# Nanobody replacements at the surface of a plant leucine-rich repeat protein

## Sequences and binding site

Target sequence: MFQFDISKVKVSKTVNLLDLNHNGITGSIPVQWTQLSLQSFNASYNRLCGPIPKGGDLQRFDAYAYLHNKCLCGAPLQRCK

Starting nanobody (VHH) sequence: QVQLVESGGGLVQAGGSLRLSCAASERLSNSYTVGWFRQAPGKEREFVAAIQLIFDVTDYADSVKGRFTISRDNNKNTISLQMNSLKPEDTAVYYCAAVRRFTLDYTPERFDHWGQGTQVTVSS

Structure prediction before any mutation:
């Protein structure tokens, strides 16, 4: 499986579905993704770390979208320390 | 149902170039991952290159890195593989494949749609 750090990845603002589960993705979720109008999101079963960005739709998804990662924090998960 | 058709194969001398095209029967959404695979006689199908359309990110097998470039054409129904500095070892049937999800797992079993293949023969 190829390595992929998502920290600086850009996506088209027309994207409304991101299903990234089970890919071993590293890095942190880009703050720029708060600008998306997401209807569906799943980042579970990766190796992501860092705070889930505030704003937009990211913190409104169910915790299941973020489970089984390395060190994600922030709503809907436990707050960052 | 997505149908894939490869074209652009042929006979070329070592050191030469070919450009393969994969035409899809319908516009592929950005949720697709598209890959090129190849199979030489007596060998298993192996990964060559992939593009995740959602991020415009490309990956390559080590044996082709720096020589091959995968890209999406302007009409978005065609994925191309530019093959430069061809070697006899690149001789194979080349297949285009696609799956409607982001994936970094480029095993053939992960891909749902396959073309029939196009022959590339590189003479010494």
């Amino acid at each position: 499986m190829f390595q992929f750090d998502i920290s600086k990845v850009k996506v088209s603002k027309t994207v409304n579905l991101l299903d990234l589960n089970h890919n071993g993705i590293t890095g942190s979720i880009p703050v720029q993704w708060t600008q998306l109008s997401l209807q569906s999101f799943n980042a579970s079963y990766n190796r992501l770390c860092g705070p889930i960005p505030k704003g937009g739709d990211l913190q409104r998804f169910d915790a299941y979208a973020y489970l089984h990662n390395k060190c994600l924090c922030g709503a809907p998960l436990q707050r960052c320390k | 149902q997505v149908q894939l058709v490869e074209s652009g194969g042929g006979l070329v001398q070592a050191g030469g170039s070919l450009r393969l095209s994969c035409a899809a029967s319908e516009r592929l959404s950005n949720s697709y991952t598209v890959g090129w695979f190849r199979q030489a006689p007596g060998k298993e199908r192996e990964f060559v290159a992939a593009i995740q359309l959602i991020f415009d990110v490309t990956d390559y097998a080590d044996s082709v890195k720096g020589r091959f470039t995968i890209s999406r054409d302007n009409n978005k129904n065609t994925i191309s593989l530019q093959m430069n500095s061809l070697k006899p070892e690149d001789t194979a049937v080349y297949y285009c494949a696609a799956v409607r999800r982001f994936t970094l797992d480029y095993t053939p079993e992960r891909f749902d749609h396959w073309g029939q293949g196009t022959q590339v023969t590189v003479s010494s």

The target was a leucine-rich repeat-containing N-terminal plant-type domain-containing protein from Pentapetalae, possibly represented by a single domain. All structures and binding effects described here were predicted computationally, and none was measured. Residues are numbered sequentially along each chain, without an antibody numbering scheme.

The site comprised a strand from Leu17 to Asp19, helical Trp33, and loop residues between Phe2 and Ile25. In the starting binder, CDR2 lay against a nonpolar patch that included target Phe4, Val9, Val11, Leu18, Leu20 and Trp33, while CDR3 reached target Phe2, Phe4, Asn21 and Asn23. Each mutant was made from, and compared with, the best design so far, termed the reference.

## The CDR3 and CDR2 loops

The CDR3 replacement D105V was predicted to weaken binding. Binder Asp105 had grazed target Met1, whereas valine grazed Asn23. These marginal contacts did not explain the loss, although a β-branched residue may have suited the loop less well than aspartate.

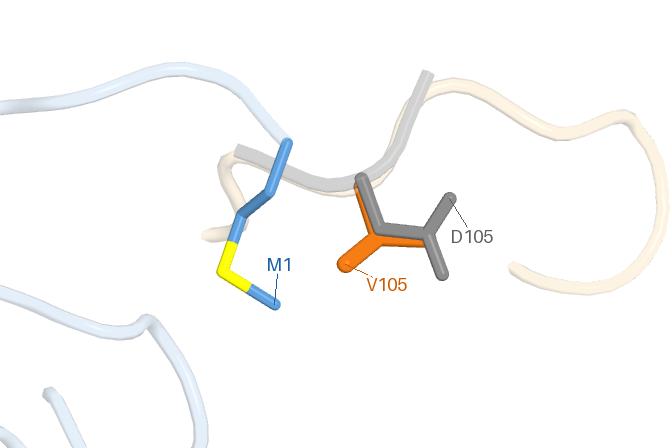
Binder replacement D105V near target Met1, with the old side chain in gray, the new one in orange and the target in blue. These views use one predicted model apiece and draw its polar contacts as dashes; a bond that most other predictions lack is treated as absent in the text.

With I54G in CDR2, the binder was predicted to hold the target more loosely. Binder Ile54 had rested against target Val15 and Leu18, whereas glycine made a backbone hydrogen bond with target Ser12. Binder Asn30 and Ser31 also gained hydrogen bonds, but binder Phe47 lost target Phe2, and binder Phe55 lost target Phe4 and Leu20. The new polar contacts apparently could not replace the nonpolar ones.

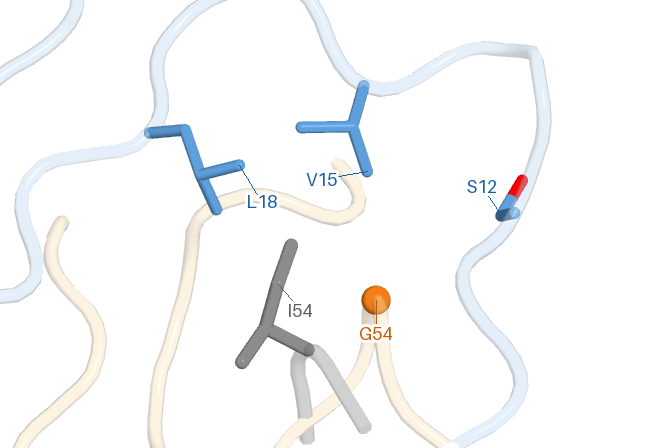
Binder replacement I54G with target Ser12, Val15 and Leu18.

Given F55I and Y106R together, the mutant was expected to fall far short of the reference in binding. Binder Phe55 had contacted target Phe4, Val9, Val11, Leu18, Leu20 and Trp33, and binder Tyr106 had met target Phe2. The mutant could not be placed reliably on the target. Both replacements removed an aromatic ring from a nonpolar contact, and their effects could not be separated.

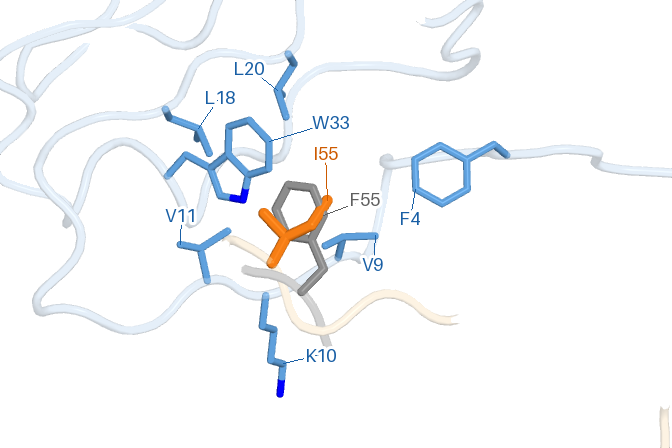
Binder replacement F55I among target Phe4, Val9, Val11, Leu18, Leu20 and Trp33.

## The surface around target Phe2, Phe4 and Asn23

The predicted outcome of S31L with L104I was a gain in binding. In CDR1, binder Ser31 had no persistent contact, whereas leucine lightly touched target Leu17. In CDR3, Ile104 lost the backbone hydrogen bond that Leu104 had made with target Phe2, kept the one to Asn23, and lay against Phe2, Gln3, Phe4 and Asn23. Broader nonpolar contact may have helped, but neither replacement could be credited alone. Both were carried into the new reference.

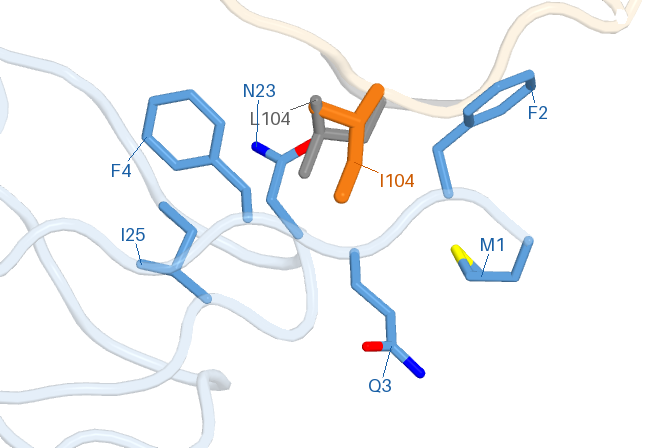
Binder replacement L104I with target Phe2, Gln3, Phe4 and Asn23.

The CDR2 replacement D59F was predicted to improve binding. Binder Asp59 had contacted only target Phe2, whereas phenylalanine also reached Phe4. A nonpolar side chain probably suited these aromatic rings better than a carboxylate, which is costly to remove from water. This mutant became the reference.

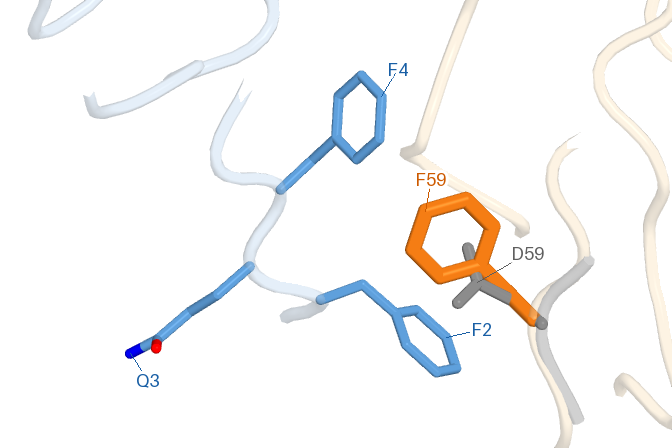
Binder replacement D59F beside target Phe2, Gln3 and Phe4.

With F102I in CDR3, modelled binding was about the same as that of the reference. Binder Phe102 had lain against target Phe4, Leu20, Asn23 and Ile25. Isoleucine retained only the Leu20 contact and the backbone hydrogen bond to Asn23, suggesting that the ring's wider reach was dispensable in this setting. The reference kept Phe102.

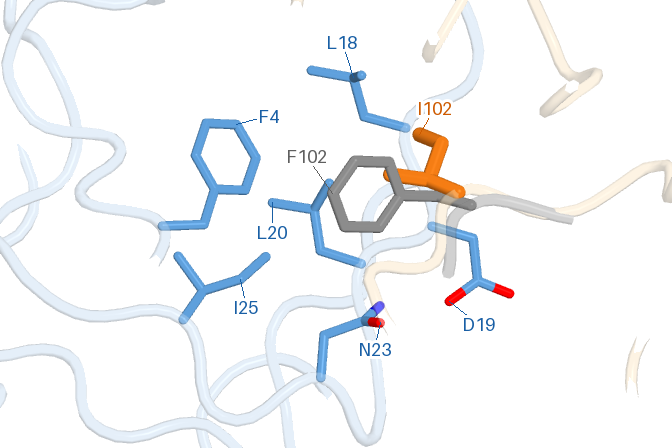
Binder replacement F102I with target Phe4, Leu20, Asn23 and Ile25.

Given F59M, the mutant was expected to roughly equal the reference in binding. Methionine kept the contact with target Phe2 but not Phe4, and binder Ile104 lost its contact with Phe2. The earlier gain at position 59 may therefore have owed more to exchanging a charge for a nonpolar group than to reaching Phe4. Phe59 was retained.

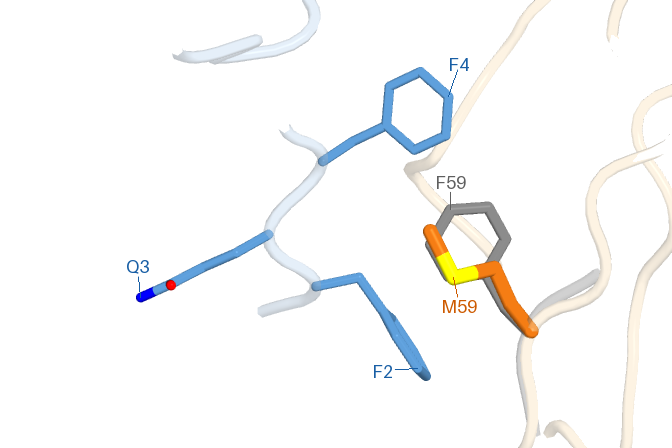
Binder replacement F59M beside target Phe2, Gln3 and Phe4.

The computed outcome of T103V in CDR3 was a loss of binding. Threonine and valine both made only glancing contact with target Asn23. Binder Ile104 again lost target Phe2, but that change had been tolerated with F59M. The contacts thus offered no clear explanation, though the threonine hydroxyl may have favored the loop's conformation or hydration.

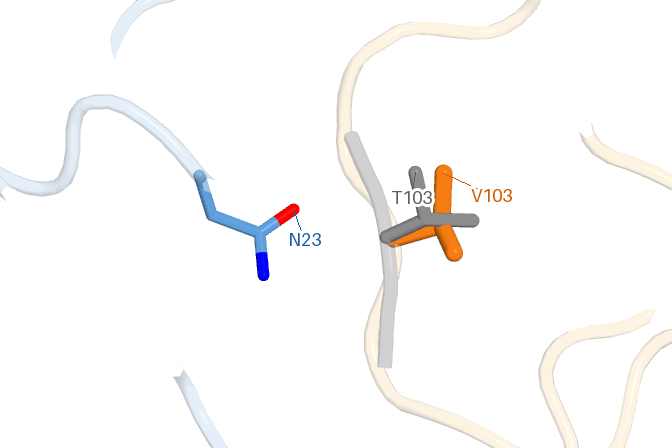
Binder replacement T103V near target Asn23.

The replacement I104W was predicted to weaken binding severely. Binder Ile104 had fitted against target Phe2, Phe4 and Asn23, with its backbone hydrogen-bonded to Asn23. No dependable model of the complex emerged with tryptophan. Its indole was probably too bulky for a space that had accepted leucine and isoleucine.

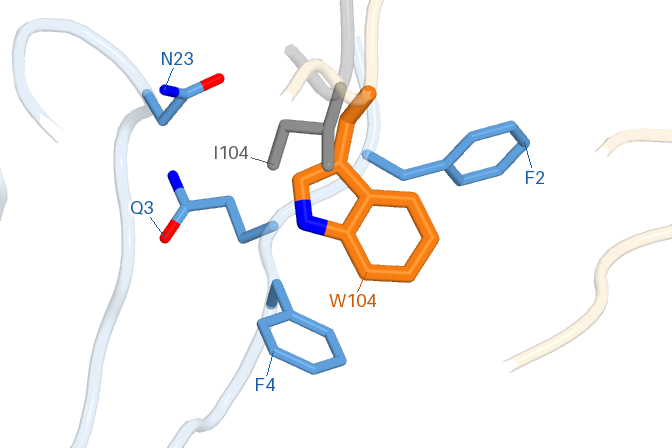
Binder replacement I104W with target Phe2, Gln3, Phe4 and Asn23.

With F102Y and T103I combined, the binder was predicted to hold the target far more loosely. Its position on the target became uncertain, so new contacts could not be assigned. Tyrosine added a hydroxyl where binder Phe102 had met target Phe4, Leu20 and Ile25, while isoleucine removed the hydroxyl of binder Thr103, as valine had. Either or both may have been responsible.

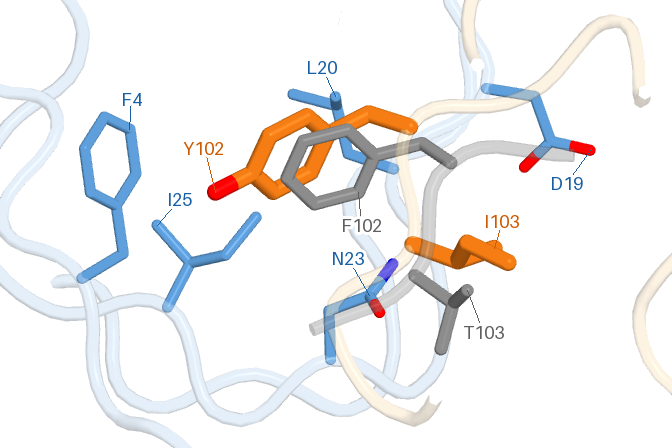
Binder replacements F102Y and T103I with target Phe4, Leu20, Asn23 and Ile25.

Given F59H and F102I, the mutant was expected to bind much less well than the reference. Binder His59 kept target Phe2 and hydrogen-bonded to the Gln3 backbone, but lost Phe4. Binder Ile102 kept only target Leu20 and the backbone bond to Asn23, and binder Ile104 lost Phe2. Because F102I alone had been neutral, the result implicated the more polar histidine or the combination, in which both positions released target Phe4.

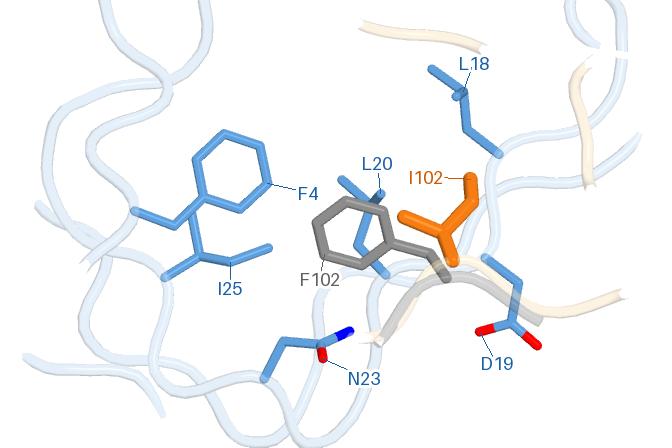
Binder replacement F102I, from the double mutant, with target Phe4, Leu20, Asn23 and Ile25.

The predicted outcome of Y106H in CDR3 was a loss of binding. Histidine still contacted target Phe2, as binder Tyr106 had, while binder Ile104 lost that contact. The smaller, more polar ring may have covered Phe2 less effectively.

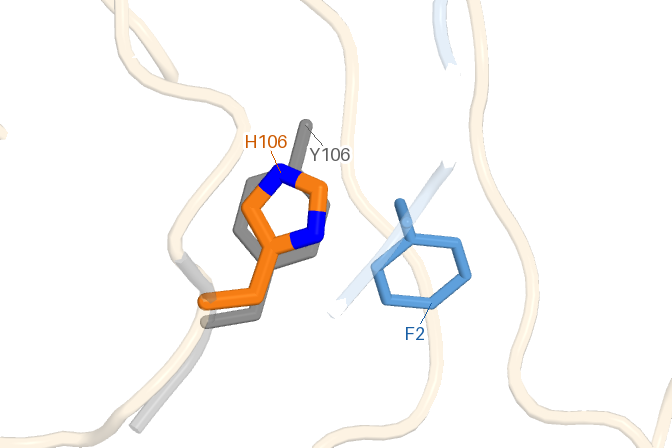
Binder replacement Y106H against target Phe2.

## The nonpolar patch and the margins of the site

The CDR2 replacement F55Y was predicted to weaken binding greatly. Binder Phe55 had been surrounded by target Phe4, Val9, Val11, Leu18, Leu20 and Trp33, and the tyrosine mutant adopted no well-defined binding mode. The only chemical difference was a hydroxyl, which presumably lacked room or a hydrogen-bonding partner in this patch.

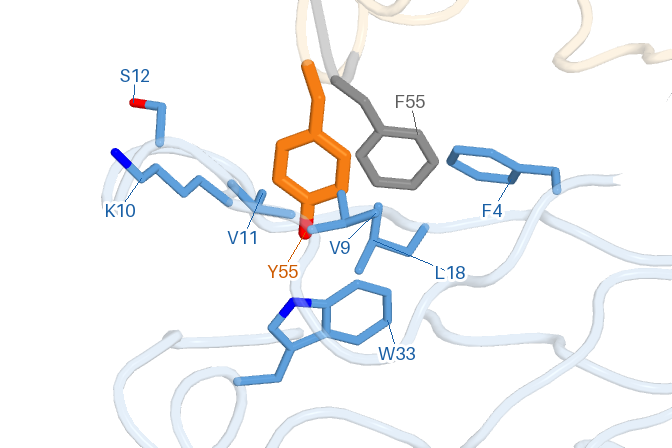
Binder replacement F55Y, with the mutant laid onto the earlier design's pose, near target Phe4, Val9, Val11, Leu18 and Trp33.

With Y106Q, modelled binding was far looser than that of the reference. Glutamine remained in contact with target Phe2, so the contacts alone did not account for the loss. The predicted order at binder position 106, tyrosine ahead of histidine and then glutamine, was consistent with a preference for a broad aromatic face against Phe2.

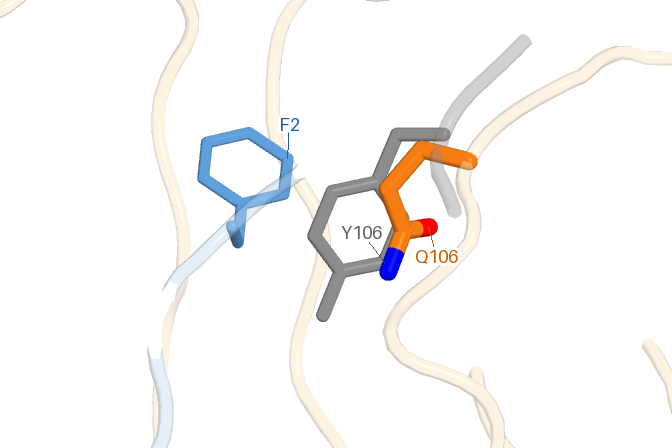
Binder replacement Y106Q against target Phe2.

Given N30Y in CDR1, the mutant was expected to surpass the reference in binding. Binder Asn30 had made no lasting contact. Tyrosine lay against target Val15 and formed hydrogen bonds with Asn16 and with the backbone of Asn16 and Leu17. Its length and mixed character seemed to suit this margin, where a nonpolar side chain adjoined accessible polar groups. This mutant became the reference.

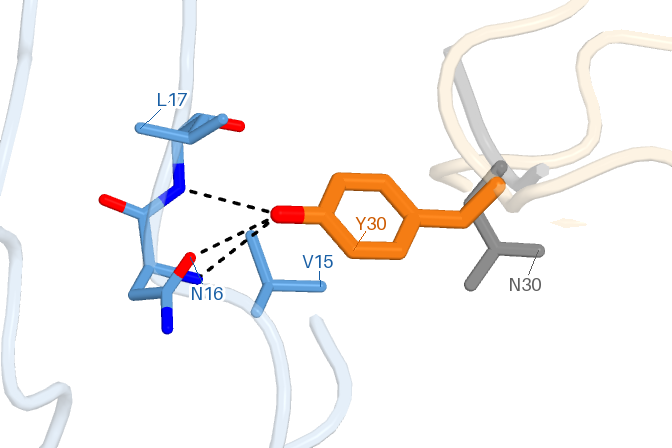
Binder replacement N30Y with target Val15, Asn16 and Leu17.

The computed outcome of F55Y, now made in the Tyr30 reference, was again a large loss of binding. The contacts of binder Phe55 with the nonpolar patch gave way to a complex that could not be modelled reliably. The added CDR1 contacts evidently did not compensate for the hydroxyl.

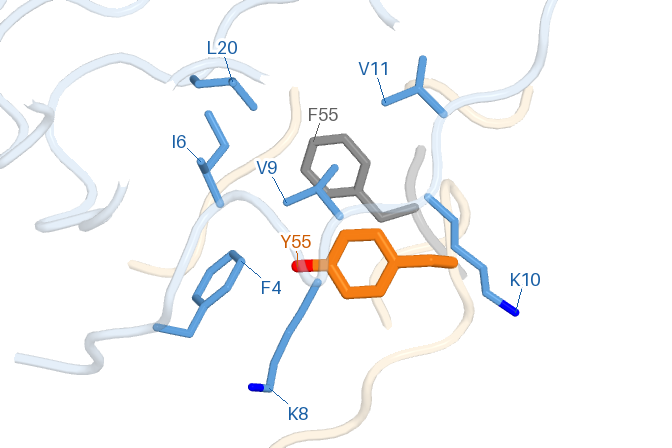
Binder replacement F55Y in the Tyr30 background, near target Phe4, Ile6, Val9, Val11 and Leu20.

Together, F55R and R101F were predicted to weaken binding severely. Binder Arg101 in CDR3, hydrogen-bonded to target Asn21 in the starting design, only brushed it in this reference. No credible placement was obtained for the mutant. Putting a charge where binder Phe55 had met the nonpolar patch was a plausible cause, but a contribution from R101F could not be excluded.

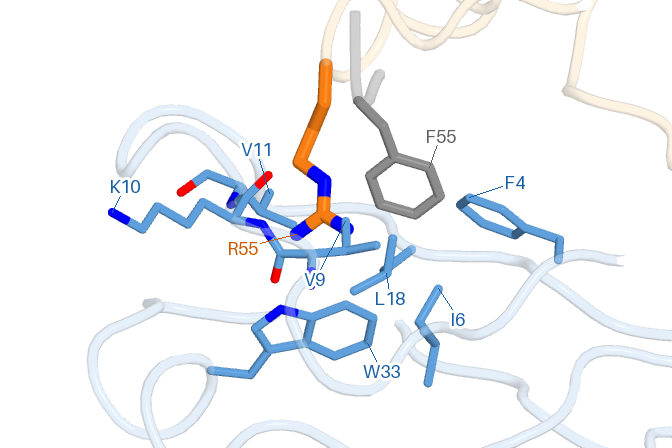
Binder replacement F55R, with the mutant laid onto the earlier design's pose, near target Phe4, Val9, Val11, Leu18 and Trp33.

With F55W, the binder was predicted to hold the target much more loosely. Tryptophan remained in the patch, keeping target Phe4, Val9, Val11, Leu20 and Trp33 and exchanging Leu18 for Ile6, while binder Ile104 lost target Phe4. The larger ring may have disturbed the neighboring fit, suggesting that shape mattered here as well as hydrophobicity.

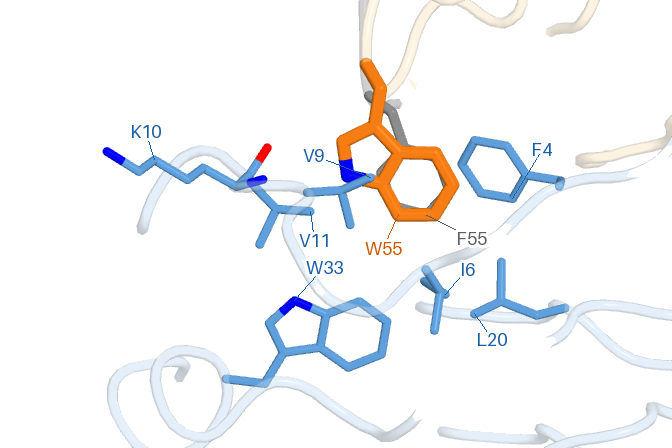
Binder replacement F55W among target Phe4, Ile6, Val9, Val11, Leu20 and Trp33.

Given V57W in CDR2, the mutant was expected to fall short of the reference in binding. Binder Val57 had contacted target Phe4, and tryptophan kept that contact and added Val9. The loss was therefore not evident from the contacts, although accommodating an indole close to binder Phe55 may have imposed strain.

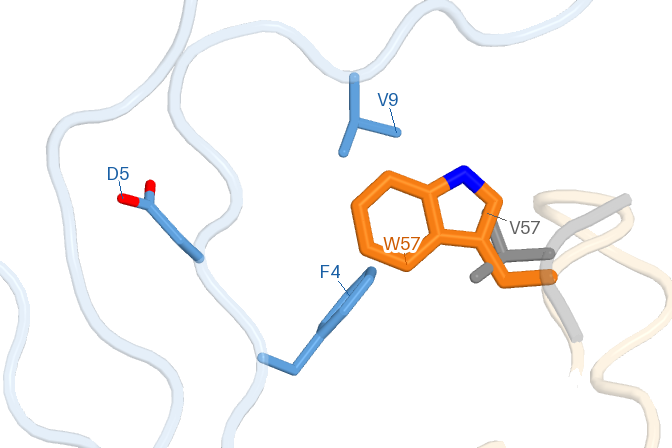
Binder replacement V57W with target Phe4, Asp5 and Val9.

## The complete interface

The best design carried N30Y, S31L, D59F and L104I. It was predicted to bind far better than the starting nanobody, and its interface was modelled with confidence.

Final nanobody sequence: QVQLVESGGGLVQAGGSLRLSCAASERLSYLYTVGWFRQAPGKEREFVAAIQLIFDVTFYADSVKGRFTISRDNNKNTISLQMNSLKPEDTAVYYCAAVRRFTIDYTPERFDHWGQGTQVTVSS

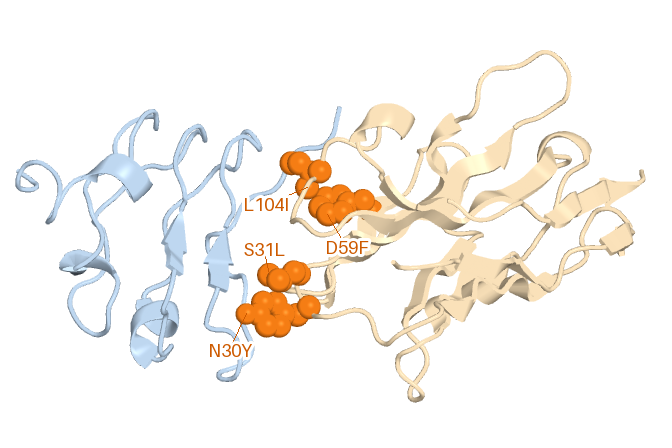
The whole final complex, with the target in pale blue, the binder in pale orange and side chains that differ from the start as orange spheres.

The predictions favored a largely nonpolar interface with closely matched side chains. Binder Phe55 occupied the patch formed by target Phe4, Val9, Val11, Leu18, Leu20 and Trp33, and every mutant lacking it fared far worse. Beside it, the predictions preferred Ile54 against target Val15 and Leu18, and a compact Val57 against Phe4.

Around target Phe2, which binder framework residue Phe47 also contacted, they favored tyrosine at binder position 106 and phenylalanine or methionine at 59. CDR3 was suited by phenylalanine or isoleucine at 102 and a medium-sized aliphatic residue at 104, both with backbone hydrogen bonds to target Asn23. At the margin from target Val15 to Leu17, binder Tyr30 supplied both nonpolar contact and hydrogen bonds. Binder Leu31 lay against target Leu17, although its separate benefit was not established.

The predictions disfavored a hydroxyl at binder position 55, tryptophan at 55, 57 or 104, glycine at 54, and aspartate at 59 or smaller polar residues at 106 beside target Phe2. They also argued against valine in place of binder Thr103 or Asp105, even though those residues made little contact with the target.